Mutations in a nanobody directed at Sm protein F

The target is eukaryotic Sm protein F.

Target sequence: MAQLPLNPKPFLNGLTGKPVMIKLKWGMEYKGYLVSVDGYMNMQLANSEEFIDGTFTGNLGEILIRCNNVLYIRGVEDEDDGEDASMNT

Starting nanobody, numbered sequentially rather than by an antibody scheme: EVKLVESGGGLVQPGGSLRLSCAASGSSSILDYMGWYRQTPGKQRDLVADISSSGSTNYGDSVKGRFTISRDNTKNTVYLQMNSLKPEDTAVYYCYGIDENYVLYWGQGTQVTVSS

Predicted structure:
Amino acid sequence: MAQLPLNPKPFLNGLTGKPVMIKLKWGMEYKGYLVSVDGYMNMQLANSEEFIDGTFTGNLGEILIRCNNVLYIRGVEDEDDGEDASMNT
Amino acid sequence: EVKLVESGGGLVQPGGSLRLSCAASGSSSILDYMGWYRQTPGKQRDLVADISSSGSTNYGDSVKGRFTISRDNTKNTVYLQMNSLKPEDTAVYYCYGIDENYVLYWGQGTQVTVSS
Repeated sequence: MAQLPLNPKPFLNGLTGKPVMIKLKWGMEYKGYLVSVDGYMNMQLANSEEFIDGTFTGNLGEILIRCNNVLYIRGVEDEDDGEDASMNT
Repeated sequence: EVKLVESGGGLVQPGGSLRLSCAASGSSSILDYMGWYRQTPGKQRDLVADISSSGSTNYGDSVKGRFTISRDNTKNTVYLQMNSLKPEDTAVYYCYGIDENYVLYWGQGTQVTVSS
């Protein structure tokens, strides 16, 4: 069981392997699975989706997000957490 | 939406002092944890200090005894008092916060330069 996260490194490690939402300073948001976090706190996402102003704009696959561009990061429920996977794009 | 805004960075001489502030805006909720990381070009990010809403502190080894973190929960603001500054403290200092819903926020960064 993960401890209560007190600072960014353990926090991000606790999200590894889980779906996350990351918002950048520029307003773009990315939803994907957090694959890895490096020593610069850059984050590799898999199966990533881009959202601009809340609107889905595309699937980007694997991406690297530089920590200095991040406004916030949070965990999200799995994309299949809701209902019918046939509606998933 | 919570946003973190840093201030107080600048140019300072070795041995000098500087005080950074970071205010959380956009929400009335206080953050469970607030703190500072710094990044020197070409190096990994280093934990500088953090503080819980109840006042428990944690410091990076390289700053213990020289830096003091504090917070004002009524203003949702964290402060970093930096004393006995050295050229190796030159970095961009990033404020961060973690709220009760486990959202990690980052500020835009403020430059601190220690040089004669």

All structures and binding outcomes described here are computed, not measured.

1. The first design mutates E to S at position 100, in the nanobody's CDR3, where the glutamate makes no lasting target contact. The predicted effect on binding is neutral, and the starting sequence remains the incumbent, the best design so far. Serine makes no lasting contact either, which probably explains the tolerance.

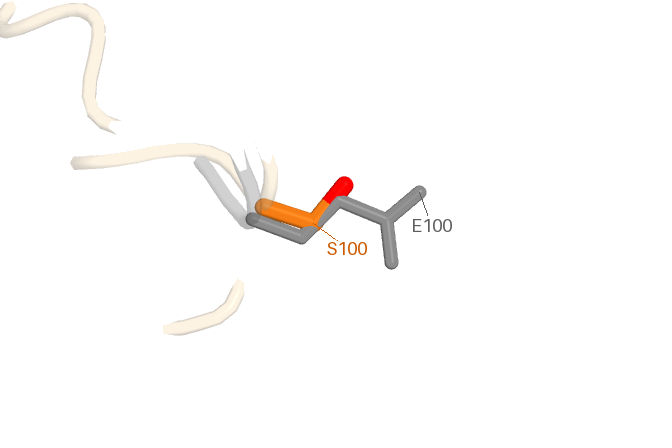
E to S at position 100, with the old side chain gray and the new one orange; target residues, blue in close-ups, are too distant to appear. Each close-up shows one of several predicted models, with close polar atoms joined by dashes; only those that persist from model to model count as bonds in the text.

2. I to A at position 98 shortens a CDR3 side chain that rests against target N7 and F11. This form is predicted to perform far worse than the incumbent and is dropped. No reliable pose emerges; alanine is probably too small to replace isoleucine's hydrophobic contact with the F11 ring.

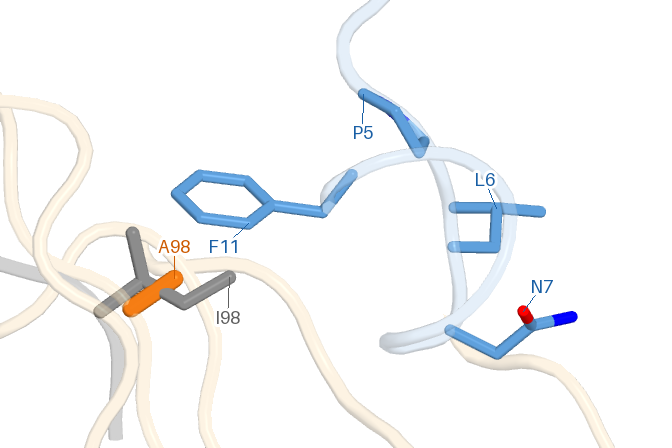
I to A at position 98, with target P5, L6, N7 and F11.

3. Y to K at position 105 replaces a CDR3 ring lying against target Y72. The variant is expected to associate much less readily than the incumbent and is discarded. Lysine only grazes target L71 and Y72, and binder Y33 loses target L4. A flexible, charged chain seems a poor substitute for aromatic packing.

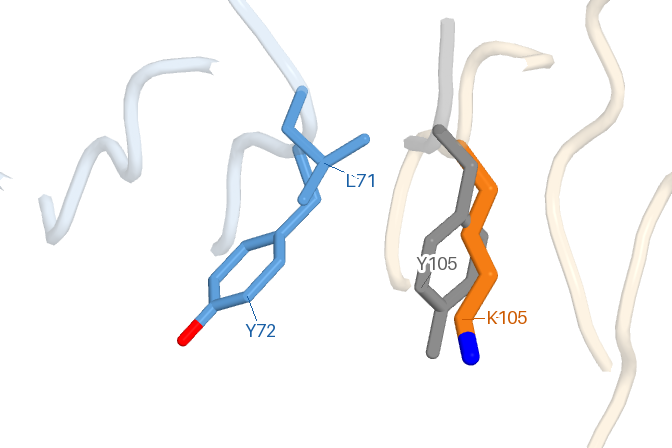
Y to K at position 105, with target L71 and Y72.

4. Y to M at position 105 exchanges the same partner of target Y72 for an uncharged chain. In the model, this disfavors complex formation, so tyrosine stays. Methionine skims target L71 and Y72. Among other shifts, binder I98 trades target N7 for L6, and binder W106 loses target P8 but hydrogen-bonds to the V70 backbone. Hydrophobicity apparently replaces only part of what the ring supplies.

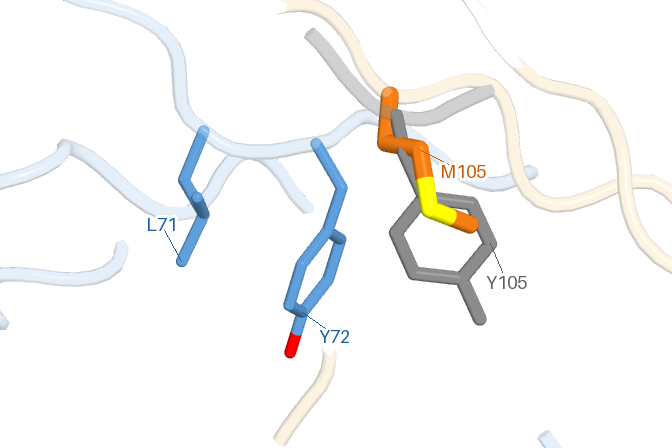
Y to M at position 105, with target L71 and Y72.

5. D to T at position 99 alters a CDR3 residue with no persistent target contact. The model indicates improved binding, and this design becomes the incumbent. Threonine also lacks a steady partner, and binder Y33 loses target L4, so the contacts do not explain the gain. Removing the charge may influence the loop's conformation.

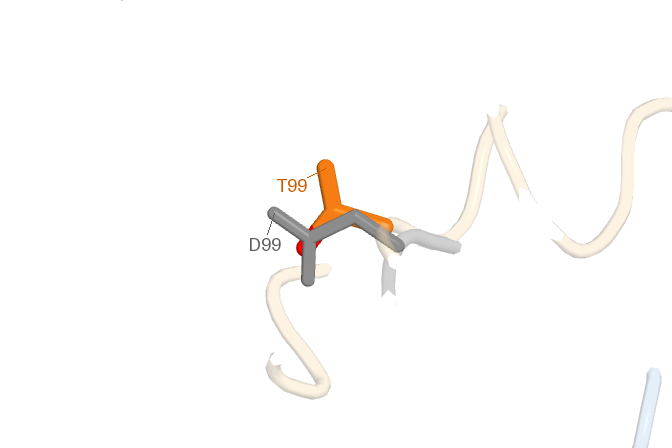
D to T at position 99, with no target residue near enough to draw.

6. Y to N at position 102 replaces a CDR3 ring touching target L4. The predicted grip neither tightens nor loosens, and the incumbent stands. Asparagine brushes target F11, I73 and R74, while binder E1 gains target L71. This ring appears dispensable.

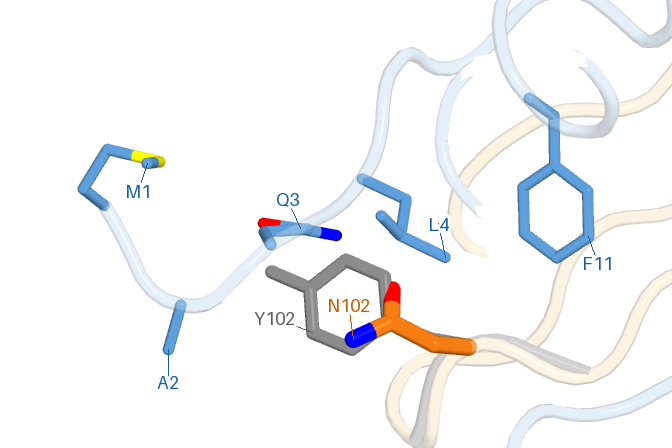
Y to N at position 102, with target M1, A2, Q3, L4 and F11.

7. This design combines D to G at position 50, Y to T at position 102 and Y to S at position 105. In the incumbent, D50 in CDR2 grazes target L6 and N7, Y102 meets target L4, and Y105 lies against target L71 and Y72. The computed effect is strongly unfavorable, and none is kept. G50 has no stable contact, T102 forms a backbone hydrogen bond with target G75, and S105 scarcely reaches the ring's former partners. Binder Y37 and W106 lose target N7 and P8, respectively. Removing Y105 is a plausible cause, though it is not isolated here.

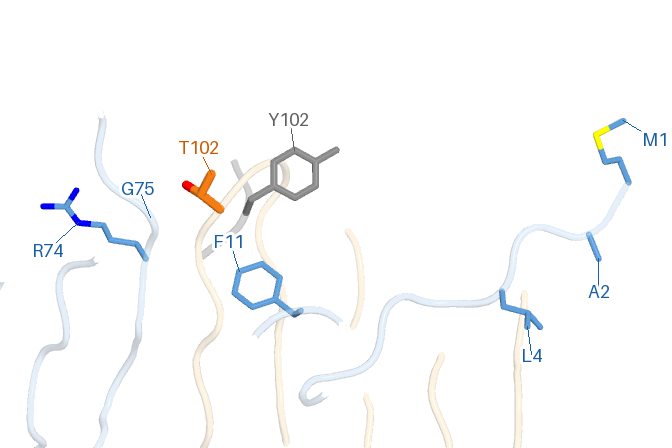
Y to T at position 102, with target M1, A2, L4, F11, R74 and G75.

8. Y to Q at position 33 changes a CDR1 residue resting on target L6. This form is predicted to outperform the incumbent and replaces it, retaining T99. Glutamine keeps the L6 contact. Binder D50 now hydrogen-bonds to target N7, which binder Y37 and Y96 release, and binder G42 and R45 gain backbone hydrogen bonds to target Y40 and K9. The slimmer side chain may let the nanobody settle into a better-bonded position.

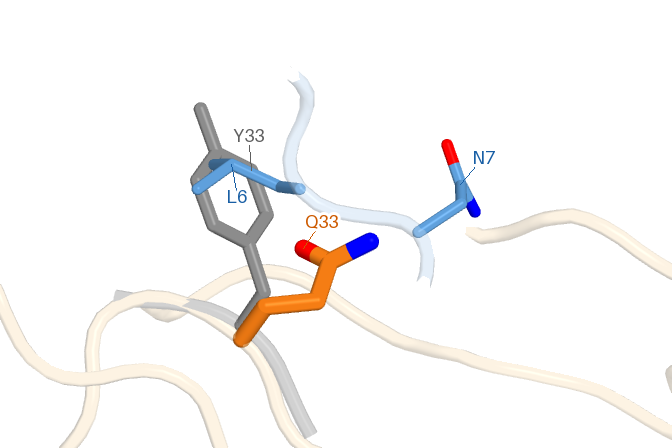
Y to Q at position 33, with target L6 and N7.

9. S to G at position 54 removes a CDR2 side chain with no regular target partner. The variant is expected to associate as readily as the incumbent and is not adopted. Glycine also makes no regular contact, suggesting that this site contributes little.

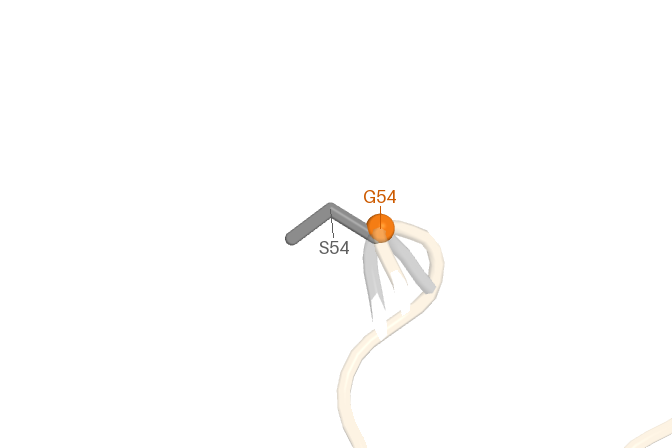
S to G at position 54, with no target residue near enough to draw.

10. E to S at position 100 returns, now alongside Q33 and T99, with the glutamate still lacking a steady contact. Modelled complex formation seems unaffected, and the incumbent stays. Serine again finds no partner, so the charge here probably matters little.

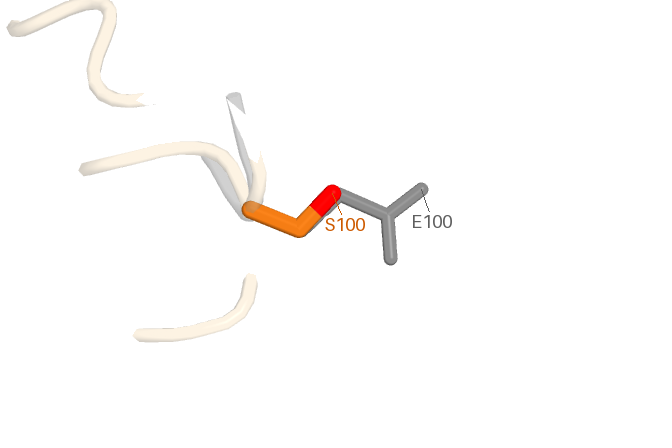
E to S at position 100, with no target residue in range.

11. Y to D at position 105 puts a short acid in place of the ring covering target L71 and Y72. The model reports severely impaired binding, and the mutation is rejected. No dependable pose is found. Aspartate probably both forfeits the packing and brings charge to a largely nonpolar patch.

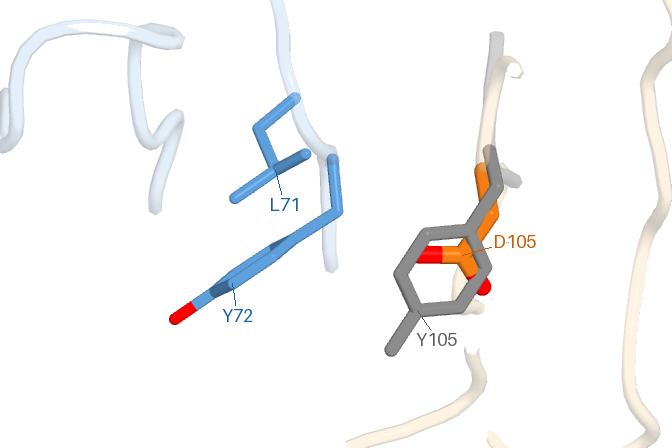
Y to D at position 105, with target L71 and Y72.

12. L to A at position 104 trims a CDR3 residue that sits among target P8, F11, L12 and I73 and hydrogen-bonds to I73, backbone to backbone. The predicted grip loosens sharply, so leucine stays. The variant cannot be placed with confidence; a methyl group presumably leaves this hydrophobic pocket underfilled.

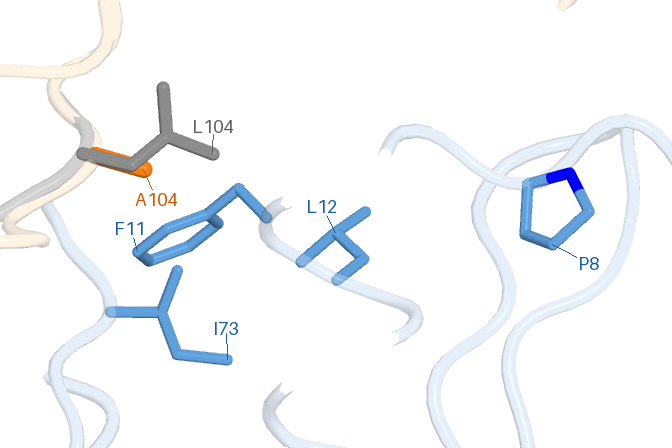
L to A at position 104, with target P8, F11, L12 and I73.

13. D to S at position 50 replaces the CDR2 residue that hydrogen-bonds to target N7. The computed effect is unfavorable for binding, and aspartate is retained. Serine merely brushes target L6, the backbone bonds from binder G42 and R45 disappear, and binder Y102 loses target Q3. Serine may be too short to keep an N7 bond that helps orient the nanobody.

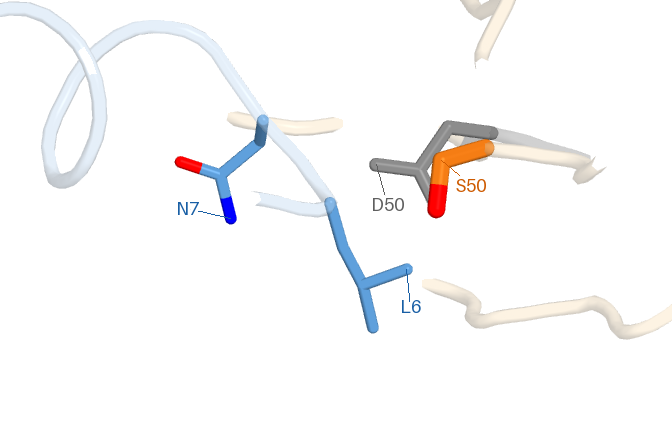
D to S at position 50, with target L6 and N7.

14. This design joins D to S at position 50, Y to G at position 96 and Y to R at position 105. Beforehand, D50 bonds to target N7, Y96 in CDR3 bonds to the target's L6 backbone and touches P8, and Y105 contacts target L71 and Y72. This form is predicted to perform far worse than the incumbent and is dropped. It yields no reliable pose. Positions 50 and 105 are each sensitive alone, so the share due to position 96 is unknown.

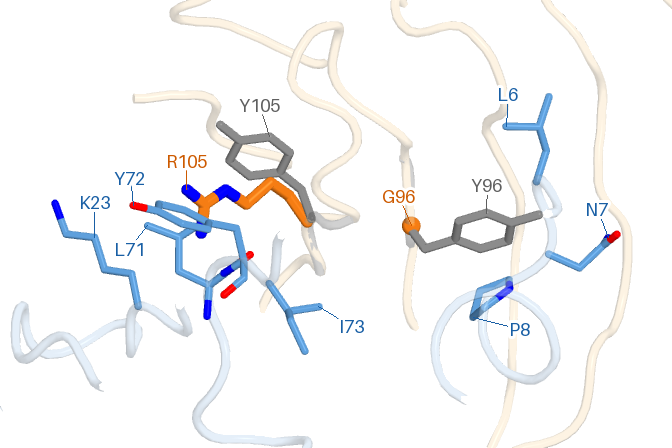
Y to G at position 96 and Y to R at position 105, laid onto the incumbent's pose, with target L6, N7, P8, K23, L71, Y72 and I73.

15. Y to N at position 102 recurs, with the tyrosine now touching target Q3, L4, L6 and F11. The variant is expected to associate about as readily as the incumbent, which stands. Asparagine contacts target L4 and hydrogen-bonds to the backbone of target A2 and L4, perhaps offsetting the lost ring.

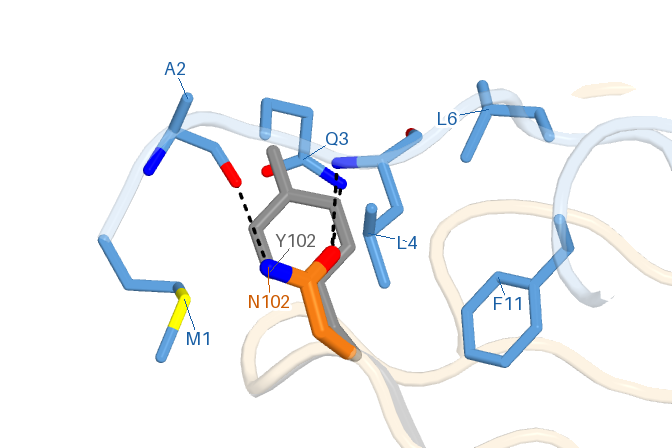
Y to N at position 102, with target M1, A2, Q3, L4, L6 and F11.

16. L to I at position 104 substitutes an isomer for the leucine lodged among target P8, F11, L12 and I73. In the model, this strongly disfavors complex formation, and it is not kept. No trustworthy pose results. Since size and hydrophobicity barely change, shape is the likely cause: isoleucine branches nearer the backbone and may fit the pocket poorly.

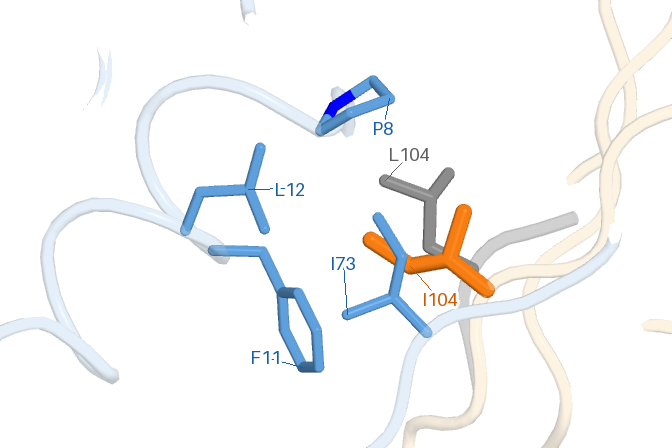
L to I at position 104, with target P8, F11, L12 and I73.

17. T to S at position 99 removes a methyl group from a residue without lasting target contact. The model indicates unaltered binding, and threonine stays. Serine likewise has no steady partner, while binder Y105 loses target L71. The result suggests that the earlier gain owes more to removing aspartate than to threonine's shape.

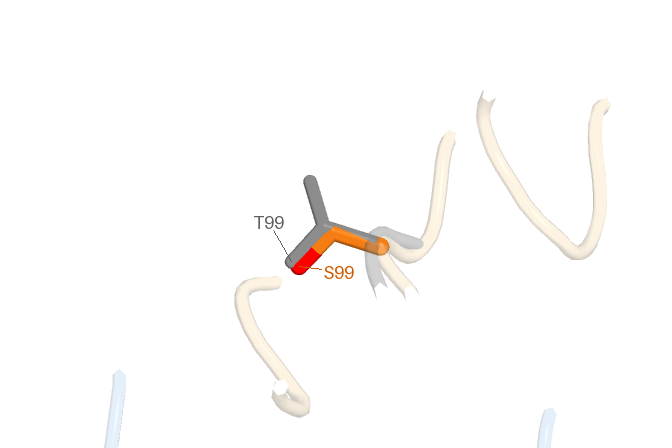
T to S at position 99, with no target residue near enough to draw.

18. This design combines L to F at position 31 and D to L at position 32, in CDR1, with S to K at position 53, in CDR2. Of the old residues, only D32 reaches the target, grazing L6. The predicted grip tightens, and all three are carried forward. L32 packs against target L6, while F31 and K53 make no steady contact; binder R45 loses its bond to target K9, and binder Y105 loses target L71. Replacing an acid with a hydrophobic partner for L6 may help, but no mutation can be credited individually.

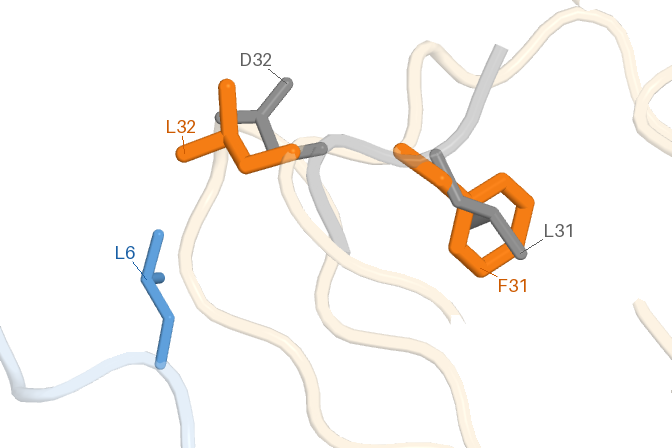
D to L at position 32 and L to F at position 31, with target L6.

The best design overall is design 18, carrying F31, L32, Q33, K53 and T99. It has a confidently modelled interface and is predicted to bind far better than the starting nanobody.

Final sequence: EVKLVESGGGLVQPGGSLRLSCAASGSSSIFLQMGWYRQTPGKQRDLVADISKSGSTNYGDSVKGRFTISRDNTKNTVYLQMNSLKPEDTAVYYCYGITENYVLYWGQGTQVTVSS

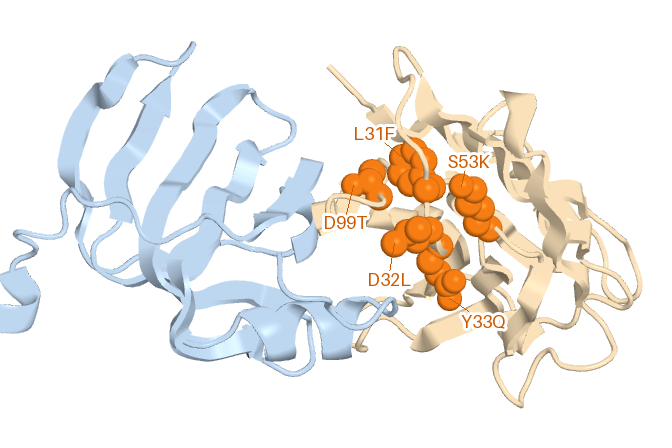
The final complex, with the target pale blue, the nanobody pale orange and side chains that differ from the start as orange spheres.

For this target, the predictions favor a closely fitted hydrophobic CDR3. They call for leucine at position 104 in the pocket of target P8, F11, L12 and I73, a bulky nonpolar residue such as isoleucine at 98 against target F11, and tyrosine at 105 against target Y72. Binder L104 and W106 also pair their backbones with target I73 and L71. Framework residues Y37, Q44, R45 and W106 extend the interface around target P8, Y40 and M41, although no mutation tests them.

The predictions also favor aspartate at 50 to hydrogen-bond with target N7, glutamine over tyrosine at 33, a small neutral residue at 99 and possibly leucine at 32 beside target L6. Binder positions 54, 100 and 102 tolerate the single mutations tried. The changes predicted to weaken binding, and so to avoid, are alanine at 98 or 104, isoleucine at 104, serine at 50, and loss of the ring at 105, especially to a charged side chain.